User: My target is the Peptidase M15A C-terminal domain-containing protein from Photobacterium, and I have a 92-residue minibinder.

Target sequence: MVNSTKNTGTAKIINWYKDRHPTWQLSNGNTPLNPETQQTIDLYYSTIIETLEKEFGEITITYGFTSLELYKHVQKLSPQHTAPNLDQHAGYELNSRNNRICKRDGLACDFLIKGYENDMGTIAKYIVRHLPFDRLYFYGNNKPLHVSIGPENSQFIQYLLPSKKSGRRYPSKRYNKDNYLNAEFKEYS

Starting binder: GKSMEELEELLEKFAEIILELVKENSEKIKLSPEEVDIEMDDDGFAEVFLKSGESQYLPLEGMTDETIEERAIDAFEAIAFSQIEDIKEKEQ

Computed backbone of the complex, before any changes:
Amino acid sequence: MVNSTKNTGTAKIINWYKDRHPTWQLSNGNTPLNPETQQTIDLYYSTIIETLEKEFGEITITYGFTSLELYKHVQKLSPQHTAPNLDQHAGYELNSRNNRICKRDGLACDFLIKGYENDMGTIAKYIVRHLPFDRLYFYGNNKPLHVSIGPENSQFIQYLLPSKKSGRRYPSKRYNKDNYLNAEFKEYS
Amino acid sequence: GKSMEELEELLEKFAEIILELVKENSEKIKLSPEEVDIEMDDDGFAEVFLKSGESQYLPLEGMTDETIEERAIDAFEAIAFSQIEDIKEKEQ
Repeated sequence: MVNSTKNTGTAKIINWYKDRHPTWQLSNGNTPLNPETQQTIDLYYSTIIETLEKEFGEITITYGFTSLELYKHVQKLSPQHTAPNLDQHAGYELNSRNNRICKRDGLACDFLIKGYENDMGTIAKYIVRHLPFDRLYFYGNNKPLHVSIGPENSQFIQYLLPSKKSGRRYPSKRYNKDNYLNAEFKEYS
Repeated sequence: GKSMEELEELLEKFAEIILELVKENSEKIKLSPEEVDIEMDDDGFAEVFLKSGESQYLPLEGMTDETIEERAIDAFEAIAFSQIEDIKEKEQ
């Protein structure tokens, strides 16, 4: 059952949408067209997902690899609740004008881990200290983490917590290669 | 649904709001309106493209006179976040 094991692993990254958008049907599905995107999906699985599942438990990907066609479907259904950019979620895919959909090389997923749905800061701290990463966005302890890998391997961390006044998220604490190990993720649950 | 003319009118209004917001914040986000390209794609989406390669996609079909400003502000905030993030990364 080699197919079922690999499909279960990388399938989480590609098929994340099927429970949330069961009516979306396109001839190619949400299939990466660029070989570099597929290679990066495989790498994301082996370096981030597989490691975290071994260490902590089952991952639920809430926003995985997203083709432009899938993204447009999601946007049409929930335009006020869907970010207007794909922020590394489209990998190396190109739009109809033959331009990159995402300016930054690599791949991002947003995810939760079973048993840590209110303690994602612990997960973030582990990633920062033990795994390669390009960018990590921390939305709070009870929200999915955004984690990307990519050739720049920038070790960039940004907190995006809701404002007490408006509830809108704003950039606050940030870390980079010089100080990323200082991120504690404690104050935002 | 909406006609192509109606979608083009929405695109024009949407783009005007975004470009004015970029102009008003140009120094802070290090981006000028001339660096932002806003067009409709084949699927009736507003495509917002930055010279840096950043792209955004918002459906014009769902916009109304009552919601278009909020949608444009959402797009601008995504632009501003991306620009500020890039500026701060390079300062390191």

How does the binder sit?

Model: Its strands set acidic side chains against the target's Lys72 and Arg97, while its Phe45 and Tyr57 rest on a target helix. Its second helix runs past the target's Gln80, Arg168, Phe156 and Arg174. Every structure and binding effect here is computed, not measured.

User: What happens on changing the binder's alanine 78 to lysine?

Model: Ala78 rests against the target's Pro84. The replacement reduces predicted binding, so the starting design remains the current lead. Lys78 only grazes the target's Asn85, and binder Glu54, Gln56 and Tyr57 lose contacts with target Pro84 or Asn85. The longer side chain may crowd that loop.

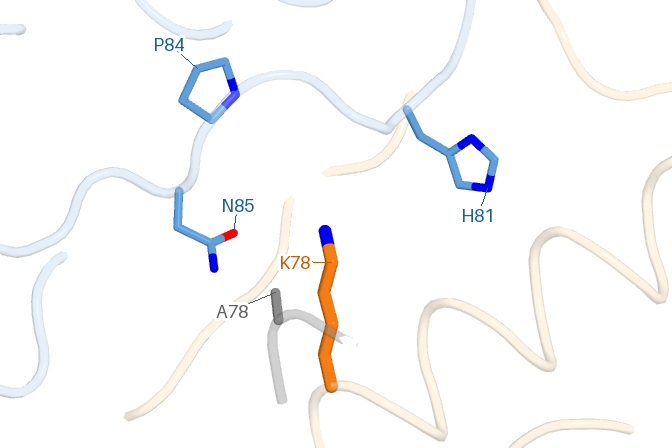
Alanine 78 to lysine, with the old side chain gray, the new one orange, and target His81, Pro84 and Asn85 blue. Here and below, any dashes link polar atoms that lie close in one sampled model; only those that persist from model to model count as bonds in the text.

User: What about glutamate 54 to lysine with glutamate 70 to histidine?

Model: Glu54 hydrogen-bonds to target Asn85 and forms a salt bridge with Lys103, while Glu70 brushes target Gln80. Predicted binding is reduced, and the pair is dropped. No reliable pose emerges. Lys54 might repel the target's Lys103, but neither replacement can be singled out.

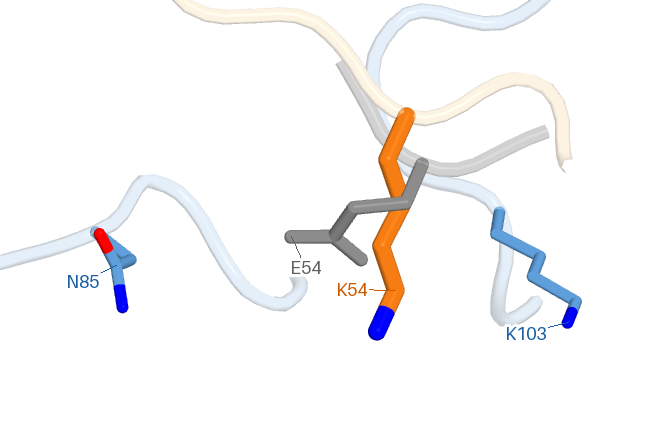
Glutamate 54 to lysine, with target Asn85 and Lys103.

User: And glutamate 54 to glycine?

Model: This removes the same links to target Asn85 and Lys103. Predicted binding improves, making this the current lead. Gly54 itself makes little contact, but its neighbor Ser55 gains a backbone hydrogen bond with target Ile101. Losing the side chain probably lets the strand settle against that loop.

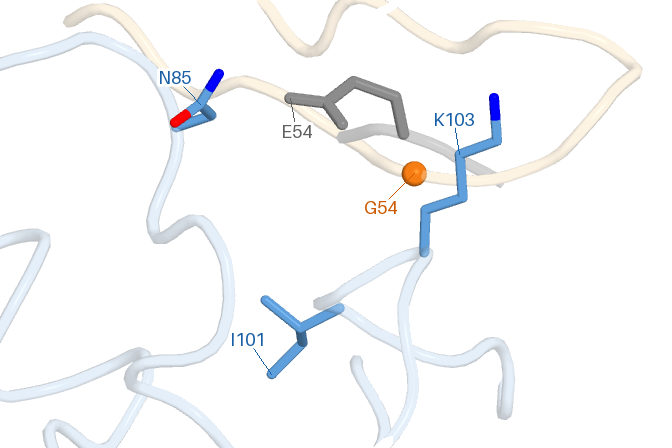
Glutamate 54 to glycine, with target Asn85, Ile101 and Lys103.

User: How does phenylalanine 45 to isoleucine fare with arginine 71 to leucine?

Model: Phe45 lies across the target's Lys72, Gln75 and Lys76. Arg71 touches target Gln80 and hydrogen-bonds to the backbone of Pro79. This step greatly reduces predicted binding and is discarded. There is no trustworthy pose to inspect, though disturbing two anchors at once could explain the loss.

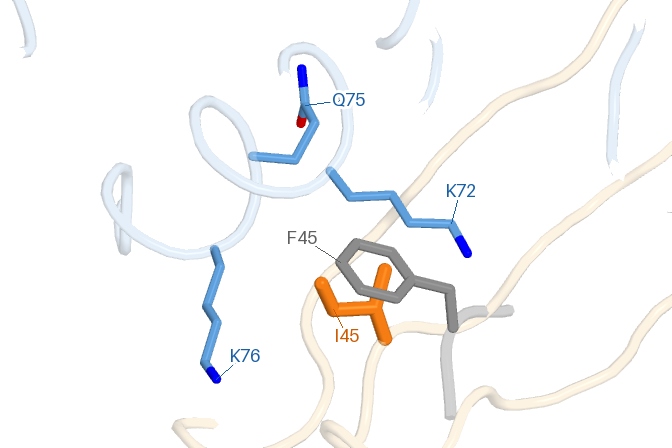
Phenylalanine 45 to isoleucine, with target Lys72, Gln75 and Lys76.

User: Suppose we change phenylalanine 45 to arginine and glutamate 77 to arginine?

Model: Phe45 covers that same helix, and Glu77 forms a salt bridge with target Arg168. Predicted binding is reduced, so the current lead stands. Arg45 hydrogen-bonds to target Lys72 and Gln75, but Arg77 finds no stable partner, and binder Asp74 also loses its bridge to Arg168. Charge repulsion there may contribute.

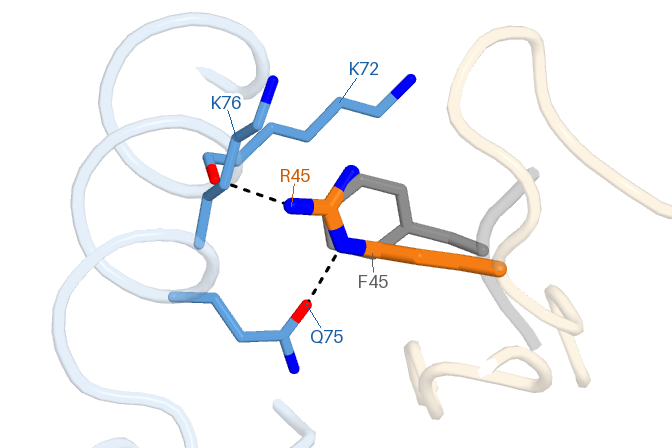
Phenylalanine 45 to arginine, with target Lys72, Gln75 and Lys76.

User: What of tyrosine 57 to phenylalanine with arginine 71 to lysine?

Model: Tyr57 contacts the target's Leu68 and Tyr71 and hydrogen-bonds to Gln75, Pro84 and Asn95. Arg71 meets target Pro79 and Gln80. Predicted binding is essentially unchanged, and neither replacement is kept. Phe57 lacks those hydrogen bonds but sits against target Leu68, Tyr71 and Lys72, while Lys71 retains the Pro79 bond. These similar side chains seem to preserve enough.

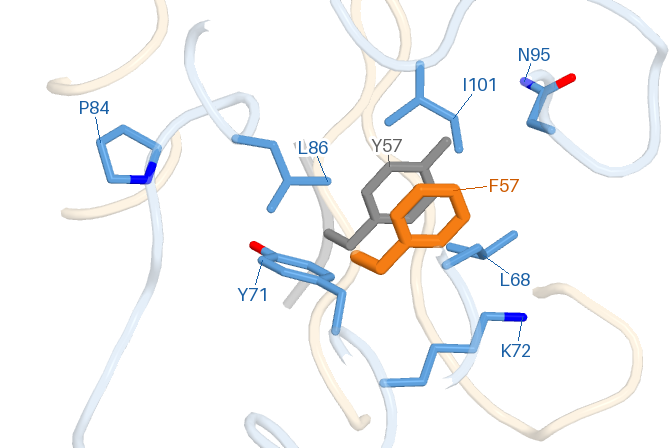
Tyrosine 57 to phenylalanine, with target residues including Leu68, Tyr71, Lys72 and Asn95.

User: What does glutamate 89 to tryptophan do?

Model: Glu89 pairs with the target's Arg104 and Arg135, though it also sits near the like-charged Glu152. The replacement leaves predicted binding about the same and is not adopted. Trp89 leans on target Pro171, so new packing and less repulsion may offset the lost salt bridges.

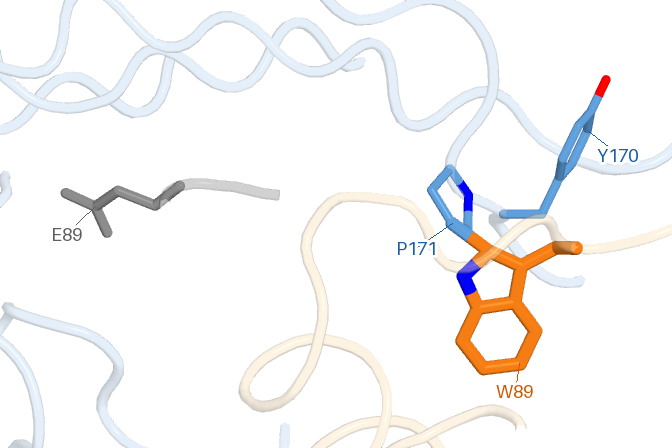
Glutamate 89 to tryptophan, with the old binder laid onto the new pose beside target Tyr170 and Pro171.

User: And isoleucine 73 to valine?

Model: Ile73 only skims the target's Arg168. Predicted binding holds steady, and isoleucine stays. Val73 makes the same marginal contact, suggesting that the missing methyl group matters little to the interface.

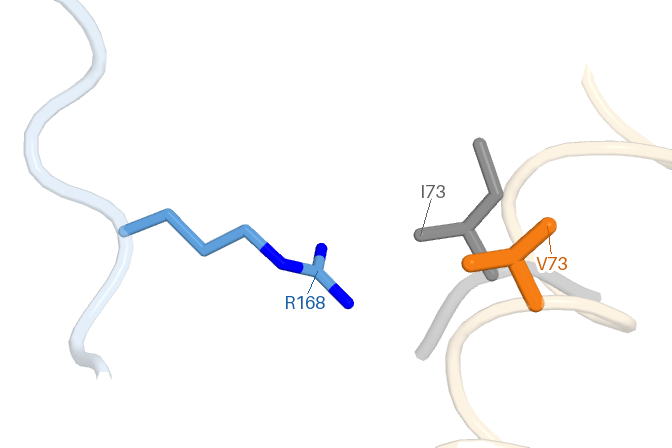
Isoleucine 73 to valine, with target Arg168.

User: How about lysine 88 to tyrosine?

Model: Lys88 lies against the target's Arg174, bringing positive charges together. Predicted binding is improved, and Tyr88 joins the current lead. Its ring contacts target Phe156, Arg174 and Asn176, probably relieving repulsion while covering more surface.

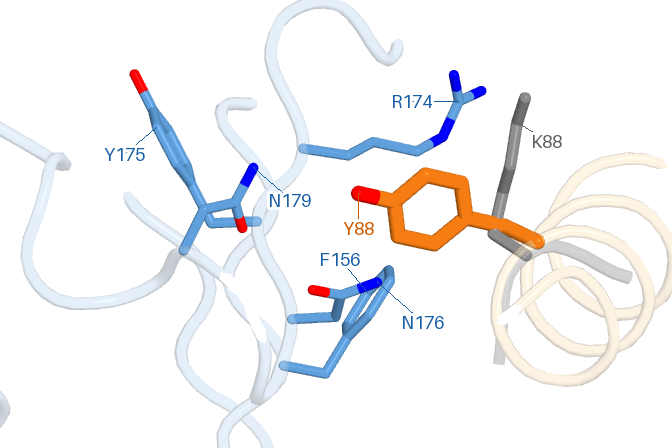
Lysine 88 to tyrosine, with target residues including Phe156, Arg174 and Asn176.

User: What does alanine 78 to lysine do in this design?

Model: Here Ala78 just brushes the target's Asn85. Predicted binding is about unchanged, so alanine remains. Lys78 hydrogen-bonds to target Asn85 and the Ala83 backbone, while binder Gln56 and Tyr57 again lose contacts with that loop. The new bonds may now balance those losses, which suggests that a replacement's effect depends on the surrounding design.

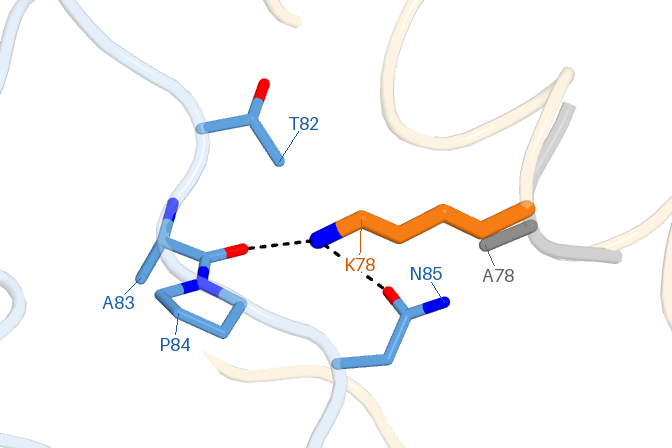
Alanine 78 to lysine, with target Thr82, Ala83, Pro84 and Asn85.

User: What about phenylalanine 45 to aspartate?

Model: The ring still spans target Lys72, Gln75 and Lys76. Swapping it reduces predicted binding, and the step is set aside. Asp45 forms a salt bridge with Lys72, but an added charge pair apparently cannot make up for the ring's broad packing.

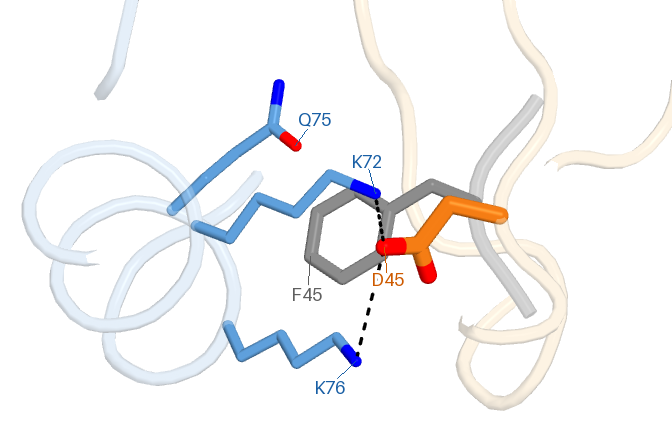
Phenylalanine 45 to aspartate, with target Lys72, Gln75 and Lys76.

User: And phenylalanine 45 to valine?

Model: The same ring contacts are at stake. Predicted binding is reduced, so Phe45 stays. Val45 reaches only the target's Lys72. Although hydrophobic, valine is probably too small to cover the long side chains on this helix.

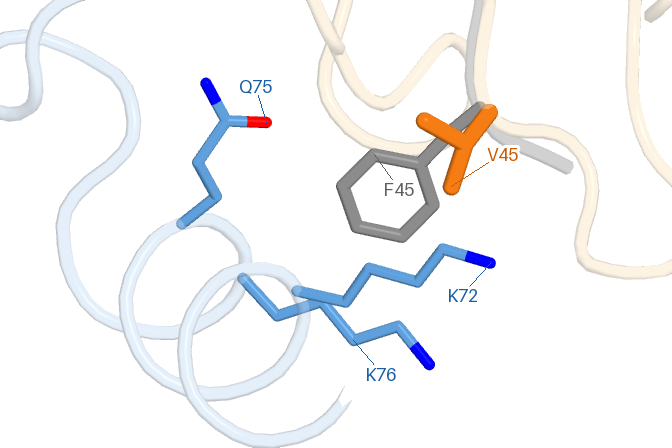
Phenylalanine 45 to valine, with target Lys72, Gln75 and Lys76.

User: What follows from glycine 62 to leucine with glutamate 85 to methionine?

Model: Gly62 has no lasting target contact. Glu85 bridges to target Arg135, hydrogen-bonds to Tyr137 and touches Phe156. Together the replacements improve predicted binding and enter the current lead. Leu62 reaches target Lys76, and Met85 nestles among target Tyr137, Phe156, Gln158 and Pro171, while binder Asp86 picks up Arg135. Added nonpolar packing is a likely reason, though each replacement's share is unknown.

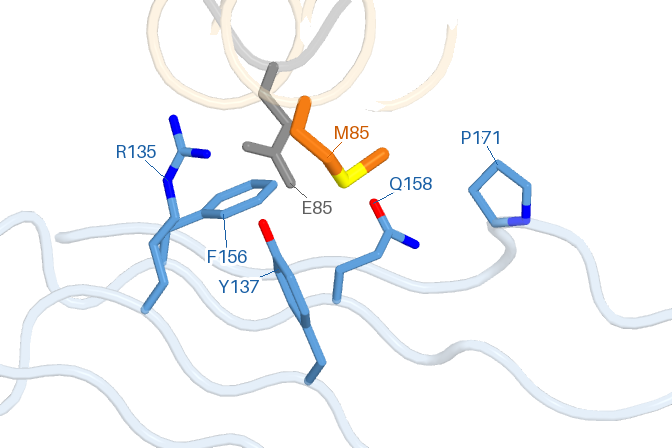
Glutamate 85 to methionine, with target Arg135, Tyr137, Phe156, Gln158 and Pro171.

User: How does methionine 40 to glutamine fare?

Model: Met40 makes only glancing contact with target Arg97. There is no real change in predicted binding, and methionine is retained. Gln40 has no consistent target partner, so this side chain seems peripheral to the interface.

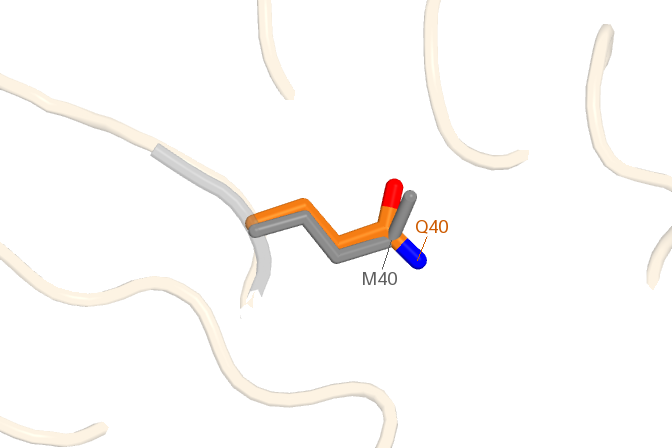
Methionine 40 to glutamine, with no target residue near enough to draw.

User: And phenylalanine 49 to aspartate with alanine 75 to isoleucine?

Model: In the current lead, neither residue steadily touches the target. Predicted binding improves, and both replacements are kept. Asp49 hydrogen-bonds to target Asn95 and Asn99, and binder Gly54 gains a backbone bond with target Arg100. Aspartate plausibly suits this polar, positively charged loop. Ile75 has no stable target contact but could act within the binder, so the credit cannot be divided.

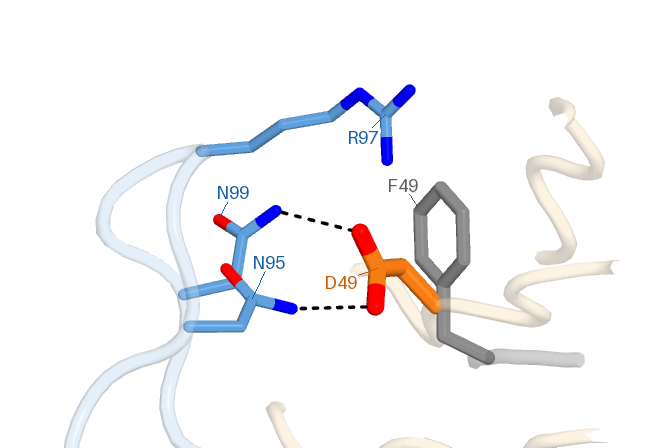
Phenylalanine 49 to aspartate, with target Asn95, Arg97 and Asn99.

User: Which design comes out best overall?

Model: The current lead, carrying Asp49, Gly54, Leu62, Ile75, Met85 and Tyr88. Its predicted binding is greatly improved over the start, and its interface is modelled with confidence.

Final sequence: GKSMEELEELLEKFAEIILELVKENSEKIKLSPEEVDIEMDDDGFAEVDLKSGGSQYLPLELMTDETIEERAIDIFEAIAFSQIMDIYEKEQ

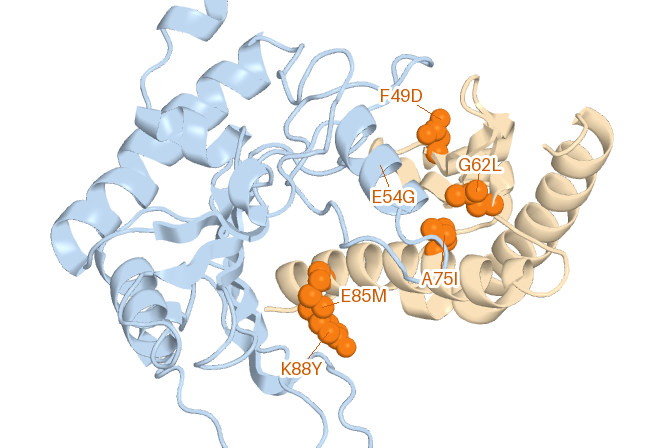
The final complex, with the target pale blue, the binder pale orange and the side chains that differ from the start as orange spheres.

User: So what does this target want from a binder?

Model: The predictions favor acidic partners for its many positive charges. Binder Asp41 and Asp43 meet target Lys72, Glu39 and Glu47 meet target Arg97, Glu77 meets target Arg168, and Asp86 and Glu89 meet target Arg135.

On the binder's strands, they favor a broad aromatic ring at 45 and glycine at 54, with either tyrosine or phenylalanine serving at 57. On its second helix, they favor tyrosine at 88, against target Phe156 and Arg174. Nonpolar Leu62 and Met85 are supported only as a pair, as are Asp49 and Ile75.

They argue against small side chains at 45, lysine at 88 and, in the starting design, lysine at 78. Positive charge at 54 or 77 also looks unfavorable, though that evidence comes only from paired replacements.